The target is a redox-active protein (C_GCAxxG_C_C) from Eubacteriales.

Target sequence, possibly one domain of the protein: MKRLAYKYYCEGYGCGQCIIKAADEKYGLNLNSDLLRAAGALGNGCGYGGICTALTSAIMIFGIMFDEITAKSLRITFLEDFNGKYNNFNCCSLSAKFDCGDIIEYAADIADRLIAAELEKNHSSRL

Starting nanobody, numbered sequentially along the chain: QVQLVESGGGLVQAGGSLRLSCAASRRSVNIRVMAWFRQAPGKEREFVAKILLSDGTTTYGDSVKGRFTISRDKGKNTVYLQMDSLKPEDTAVYYCAATVSVRGLYRPEDYMYWGQGTQVTVSS

Predicted starting complex, target first:
Amino acid sequence: MKRLAYKYYCEGYGCGQCIIKAADEKYGLNLNSDLLRAAGALGNGCGYGGICTALTSAIMIFGIMFDEITAKSLRITFLEDFNGKYNNFNCCSLSAKFDCGDIIEYAADIADRLIAAELEKNHSSRL
Amino acid sequence: QVQLVESGGGLVQAGGSLRLSCAASRRSVNIRVMAWFRQAPGKEREFVAKILLSDGTTTYGDSVKGRFTISRDKGKNTVYLQMDSLKPEDTAVYYCAATVSVRGLYRPEDYMYWGQGTQVTVSS
């Protein structure tokens, strides 16, 4: 997801849209275009510099791929990891101090590692 | 944690019918596709059929098209394989498989979750 999310960022997609497109491409989800449009509307921390849309979009992917209990557990681990590096969740604070491309890559990398690990818990070989 | 449990295997005469079932339990993962594969002795696993759980779109392997029907219980992670006009060549262990991707899905490597298999034996 990390490299795909940065690619979409360079193509001019919004922060949340980059995460959604990267997940959709990597995991073959065939997500509805309405989700992508909705994520676009939530850009720039809902237009008020609130919570980073790359973070909220990653959490939405957890809810799409897993049940609500699991998605909420992954959300906790995801936000703790991100906070450990950036010490902030707000678009205004993050964009004032850091490159949004680096934020998108890091959010995508955490999300991808958590998704892959959760899927692997139930993975069985072909015999 | 996803668990797949197959049932309905057994011995049947050529030209007969069987219905296999596969139930997915412990559904922490949103499964999008379920499929049937089969493995005859000394052969690789062969794609039999798949179904997209969202809309019921089905796809069949060429060797079973027109004889086998994959179906699902709407709103449940349970699928069935109705096998009609059975031939001795259909003798195999039948495996249920599941995954989160909707893309490709003709190879065993495309599936993340597997049942233990159920034996189907077709006598001449």

Nothing here was measured in a lab: both the structures and the effects of the edits are computed predictions.

The first mutant combines N30Y in the nanobody's CDR1 with R103T and Y113K in CDR3, and predicted binding is sharply reduced. In the parent sequence, N30 hydrogen-bonds to the backbone of target I64 and M65, R103 to that of target E25, and Y113 to that of target L119. The mutant cannot be placed on the target with confidence, so it is unclear which change does the harm.

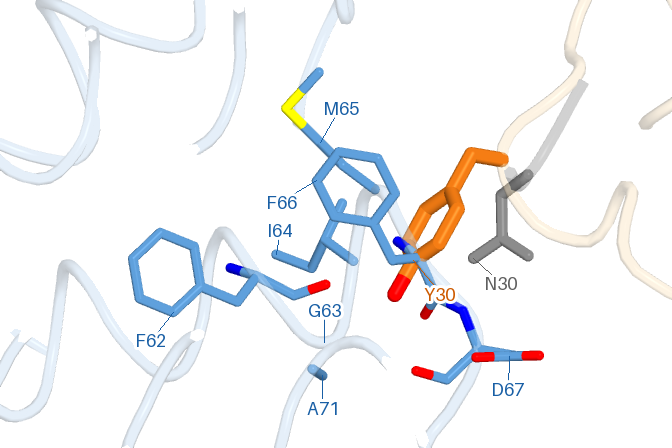
N30Y near target I64, M65 and F66, with the mutant laid onto the earlier design's pose; in close-ups the old side chain is gray, the new one orange and target residues blue. Dashes in these pictures mark polar contacts in a single prediction; a bond that most other predictions lack is treated as absent in the text.

Pairing N30V with M112Y in CDR3 gives a better predicted binder. V30 gives up the hydrogen bond to target I64 but keeps the backbone pairing with M65, and now rests against both M65 and F66, a greasy surface that should suit valine. Y112 retains methionine's contacts with target L119 and S124, while adding packing and a backbone hydrogen bond at H123. Either edit could be responsible, and both go into the new parent sequence.

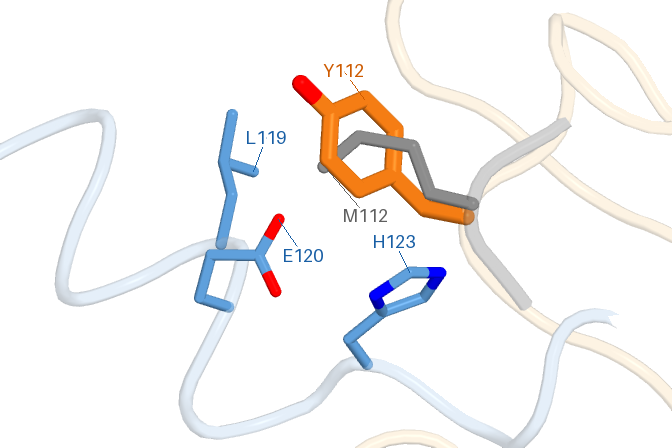
M112Y beside target L119, E120 and H123.

With S28K in CDR1 and S101R in CDR3, the nanobody is predicted to bind far more weakly. K28 keeps the backbone pairing with target D67 but loses serine's hydrogen bond to N122. R101 trades a hydrogen bond to the backbone of target Y27 for one to K26, and lies against Y27. Elsewhere, binder R103 swaps its bond to target E25 for a salt bridge with D24, and binder R32 stops packing against target L29. These exchanges do not readily explain so large a drop.

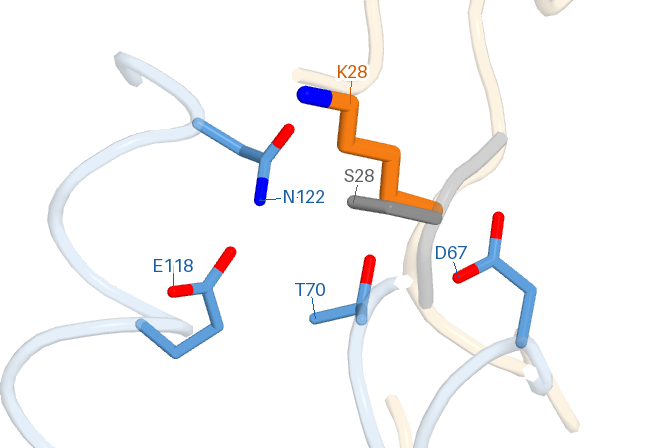
S28K among target D67, T70, E118 and N122.

S28K returns alongside V100P in CDR3, and predicted binding is essentially unchanged. K28 again holds target D67 through its backbone, and P100 covers target L119 as valine did, one small nonpolar residue standing in for another. Binder Q1 gains hydrogen bonds to target E118, while binder Y113 loses its packing on N122 and H123. Neither edit is kept, but lysine at 28 is evidently tolerable in this company.

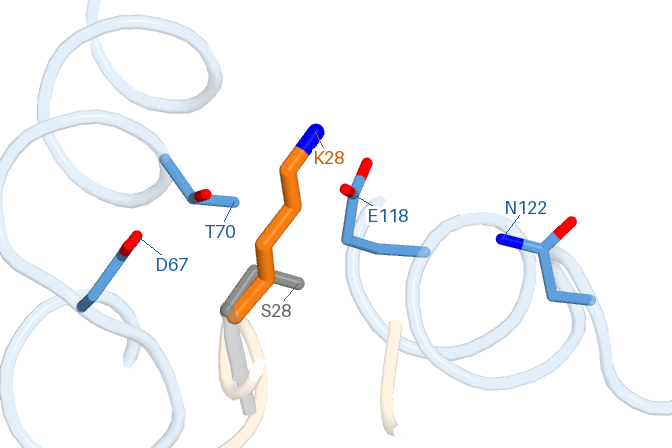
S28K with target D67 and N122 nearby.

A mutant carrying S28T and Y112M ranks lower. Threonine preserves serine's hydroxyl and its bonds to target D67 and N122. Restoring methionine at 112 keeps the contact with target L119, but gives up the packing against H123 and the backbone pairing with S124. That makes the missing aromatic ring the likelier cause, although the two edits are not separated.

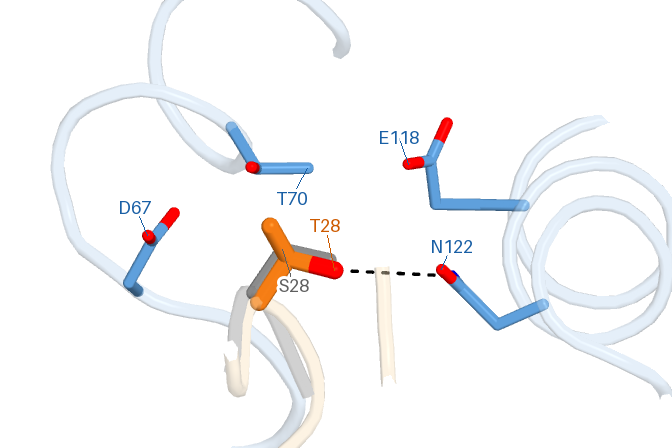
S28T near target D67, T70 and N122.

Y112R and Y113A together make a much poorer predicted binder. The parent's two tyrosines cover target L119, N122 and H123, near the end of the target chain. One becomes a flexible, charged residue and the other shrinks to a methyl group, plausibly removing much of that packing. No reliable complex emerges to check this against.

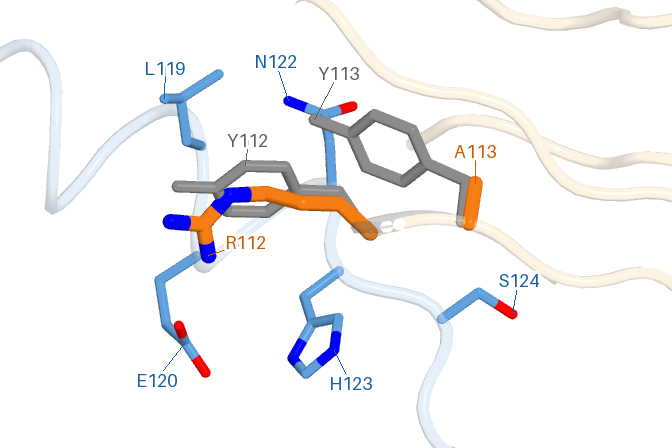
Y112R and Y113A beside target L119, N122, H123 and S124.

For S28V with R103N, predicted binding falls steeply. Valine lacks the hydroxyl that S28 offers target N122, and asparagine is much shorter than R103, which reaches the backbone of target D24 and E25. The mutant's placement is too uncertain to read new contacts. Since K28 also gives up the N122 bond and can be tolerated, suspicion leans toward the loss of arginine.

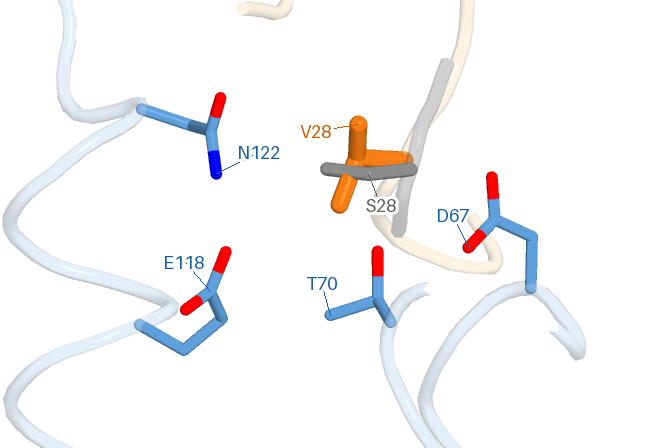
S28V among target D67, E118 and N122.

The next mutant takes S28K and V100P and adds Y106E in CDR3, and predicted binding is improved. As before, K28 pairs with the backbone of target D67, P100 sits on L119, and binder Q1 bonds to target E118. The same pair without Y106E made no difference, so Y106E appears to tip the balance in this background. Yet neither tyrosine nor glutamate at 106 touches the target steadily, and the contacts leave the gain unexplained. All three edits join the parent sequence.

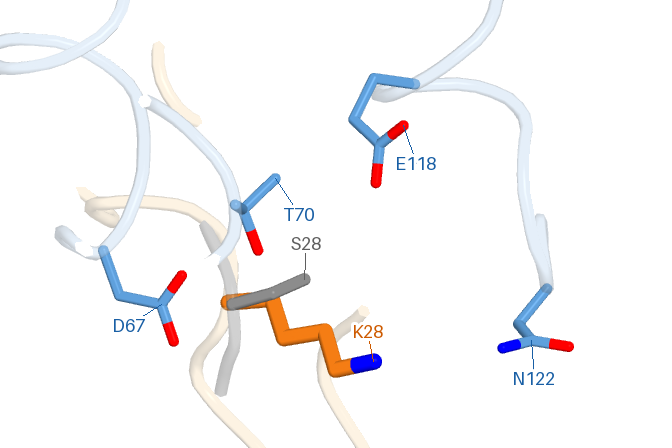
S28K and the neighboring target residues D67, T70, E118 and N122.

Combining R27E in CDR1 with S101R and E109S in CDR3 yields a poorer predicted binder. R101 again bonds to the backbone of target K26 and lies against Y27, while binder R32 loses its hold on target L29. Position 109 has no lasting contact in either form. Binder residue 27 only grazes target D67, though turning a positive charge negative beside an aspartate could be unfavorable.

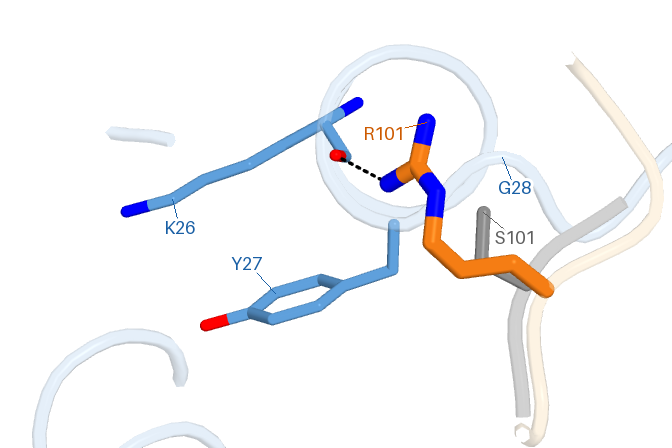
S101R next to target K26, Y27 and G28.

P100W, R103H and Y112W, all in CDR3, are together predicted to weaken binding. W100 spans target Y27 and L119, but W112 leaves L119 and E120 for H123 and S124. H103 rests against target G28 without arginine's hydrogen bond to the E25 backbone, and binder Q1 loses its bonds to target E118. The larger rings seem to rearrange the interface without making up for what is lost.

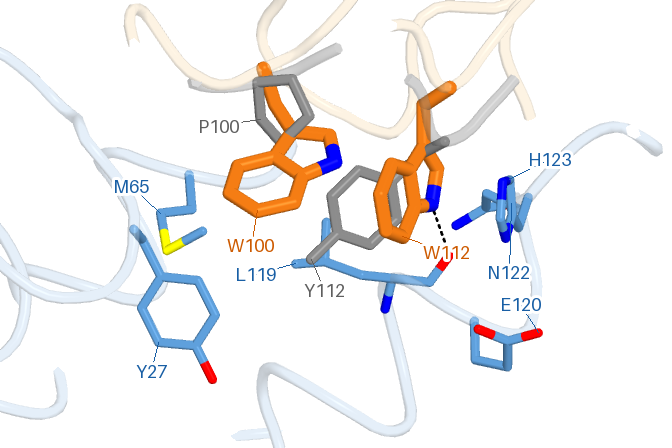
Y112W and P100W near target Y27, L119, E120 and H123.

Another set of CDR3 edits, R103Y, P108M and Y113G, ranks far lower. P108 has no regular partner on the target, but R103 and Y113 donate hydrogen bonds to the backbone of target E25 and L119, respectively. Both side chains are replaced at once, and glycine may also loosen the loop. With no trustworthy binding pose for the mutant, these explanations remain tentative.

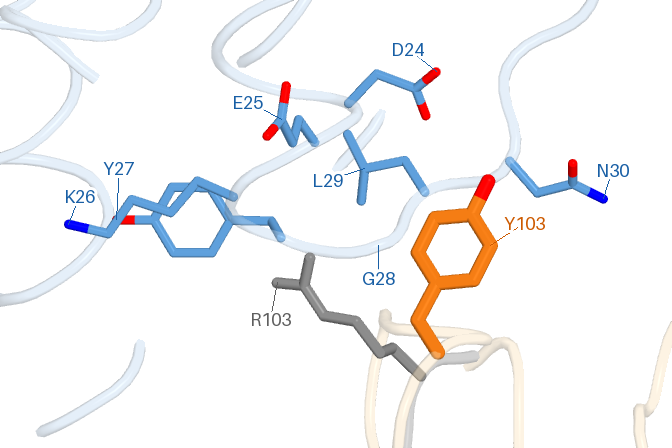
R103Y beside the target stretch from D24 to N30.

In CDR1, K28G with V30E greatly reduces predicted binding. The parent pairs these two positions with the backbone of target D67 and M65, and V30 nestles against M65 and F66. The mutant finds no convincing position on the target. Glutamate would put a charge on a hydrophobic patch, and glycine could make the paired backbone too flexible.

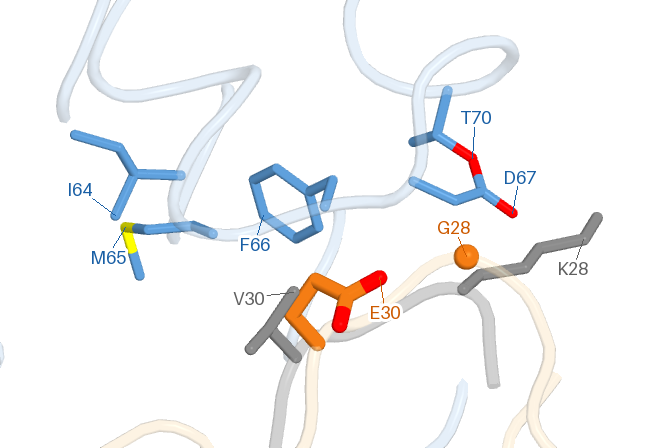
V30E and K28G near target M65, F66 and D67.

The CDR3 edits V102A and E109D leave predicted binding about where it was. A102 keeps the backbone pairing with target G28 and touches N30, while D109 merely brushes target K121 and R126. A backbone bond needs no particular side chain, which may be why trimming valine is tolerated. The parent sequence stays as it is.

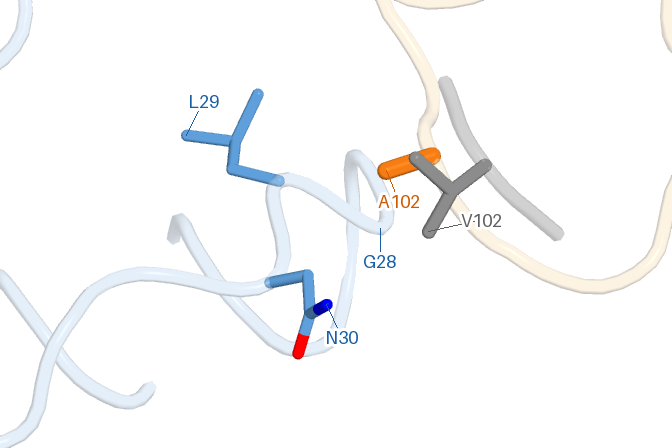
V102A next to target G28, L29 and N30.

With V102S and Y113F, the design ranks lower. S102 keeps the pairing with target G28 and adds a hydrogen bond to the L29 backbone. F113 leans on target N122 but, lacking tyrosine's hydroxyl, no longer bonds to the backbone of L119. That lost bond may be the cost, or a polar group at 102 may be unwelcome despite its new partner.

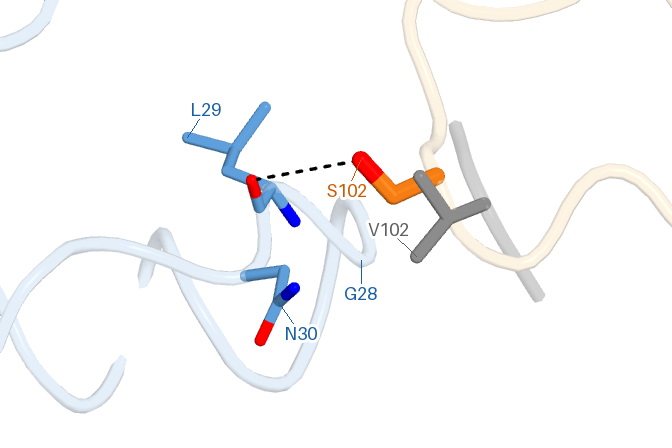
V102S beside target G28, L29 and N30.

S101R is next paired with L105G, also in CDR3, and the mutant is predicted to bind more tightly. Where serine bonded to the backbone of target Y27, arginine bonds to that of K26 and stretches along Y27 and G28. Binder V102 gains packing against target L29 and N30, binder R103 shifts from target E25 to D24, and binder R32 lets go of target L29. Position 105 makes no stable contact before or after. Because S101R also appeared in two poorer mutants, its value seems to depend on context, and glycine may help the loop accommodate it. Both edits are carried forward.

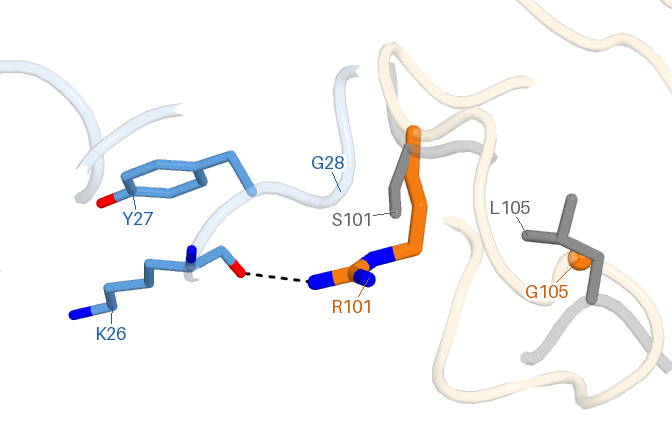
S101R and L105G, shown with target K26, Y27 and G28.

R27N with V102T is a poorer predicted binder. Binder position 27 still only skims target D67, though it loses its positive charge. T102 keeps the G28 pairing and the N30 contact on the target, but exchanges valine's packing against L29 for a hydrogen bond to its backbone. Serine made the same bond in another lower-ranking mutant, which suggests that nonpolar contact is worth more here.

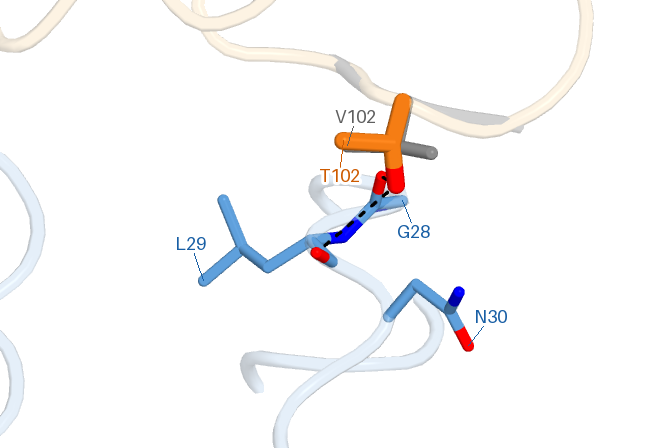
V102T against target G28, L29 and N30.

For R32Q in CDR1 with V102F, predicted binding is strongly reduced. Q32 bonds to the backbone of target L29 in place of arginine's bond to I64. F102 keeps all of valine's partners, target G28, L29 and N30. The lost link to I64 or crowding by the ring could be to blame, but the contacts alone do not account for the size of the fall.

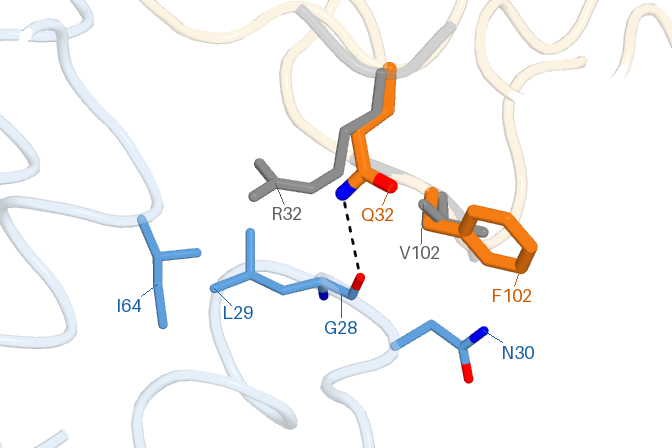
V102F and R32Q near target G28, L29, N30 and I64.

The best design overall is the mutant that added S101R and L105G. It carries S28K, N30V, V100P, S101R, L105G, Y106E and M112Y, has a confidently modelled interface, and is a far better predicted binder than the starting nanobody.

Final sequence: QVQLVESGGGLVQAGGSLRLSCAASRRKVVIRVMAWFRQAPGKEREFVAKILLSDGTTTYGDSVKGRFTISRDKGKNTVYLQMDSLKPEDTAVYYCAATPRVRGGERPEDYYYWGQGTQVTVSS

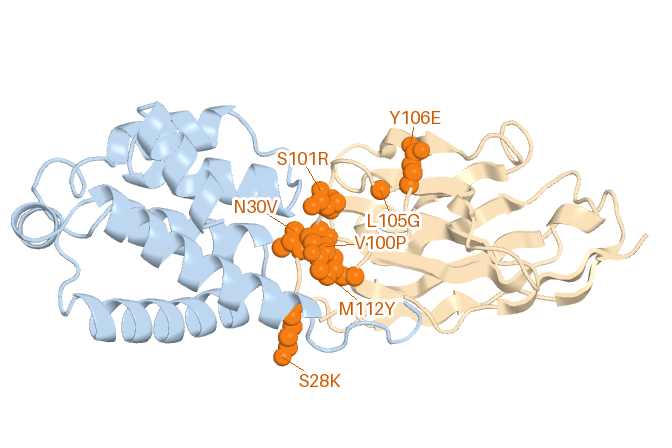
The whole final complex, with the target in pale blue, the binder in pale orange and the side chains that differ from the start as orange spheres.

The predictions favor a binder that holds three parts of this target, using many hydrogen bonds to its backbone. At target I64 to D67, they favor CDR1 backbone pairing through positions 28 and 30, compact hydrophobic residues such as V29 and V30 against M65 and F66, and R32 reaching the I64 backbone. At target D24 to N30, they favor arginine at binder position 103, a small nonpolar residue at 102 and, at least alongside G105, arginine at 101. Around target L119 and H123, they favor proline or valine at binder position 100 and tyrosines at both 112 and 113. E106 also appears to help without steadily touching the target.

Most edits came in groups, so the warnings are less certain for any single position. Still, every mutant that replaces binder R103 or Y113 ranks lower, as does every one that replaces R27, R32 or Y112. The predictions also lean against a charge or a large ring at binder position 30, and against a hydroxyl or a bulky side chain at 102, even when it adds a hydrogen bond or keeps the old contacts.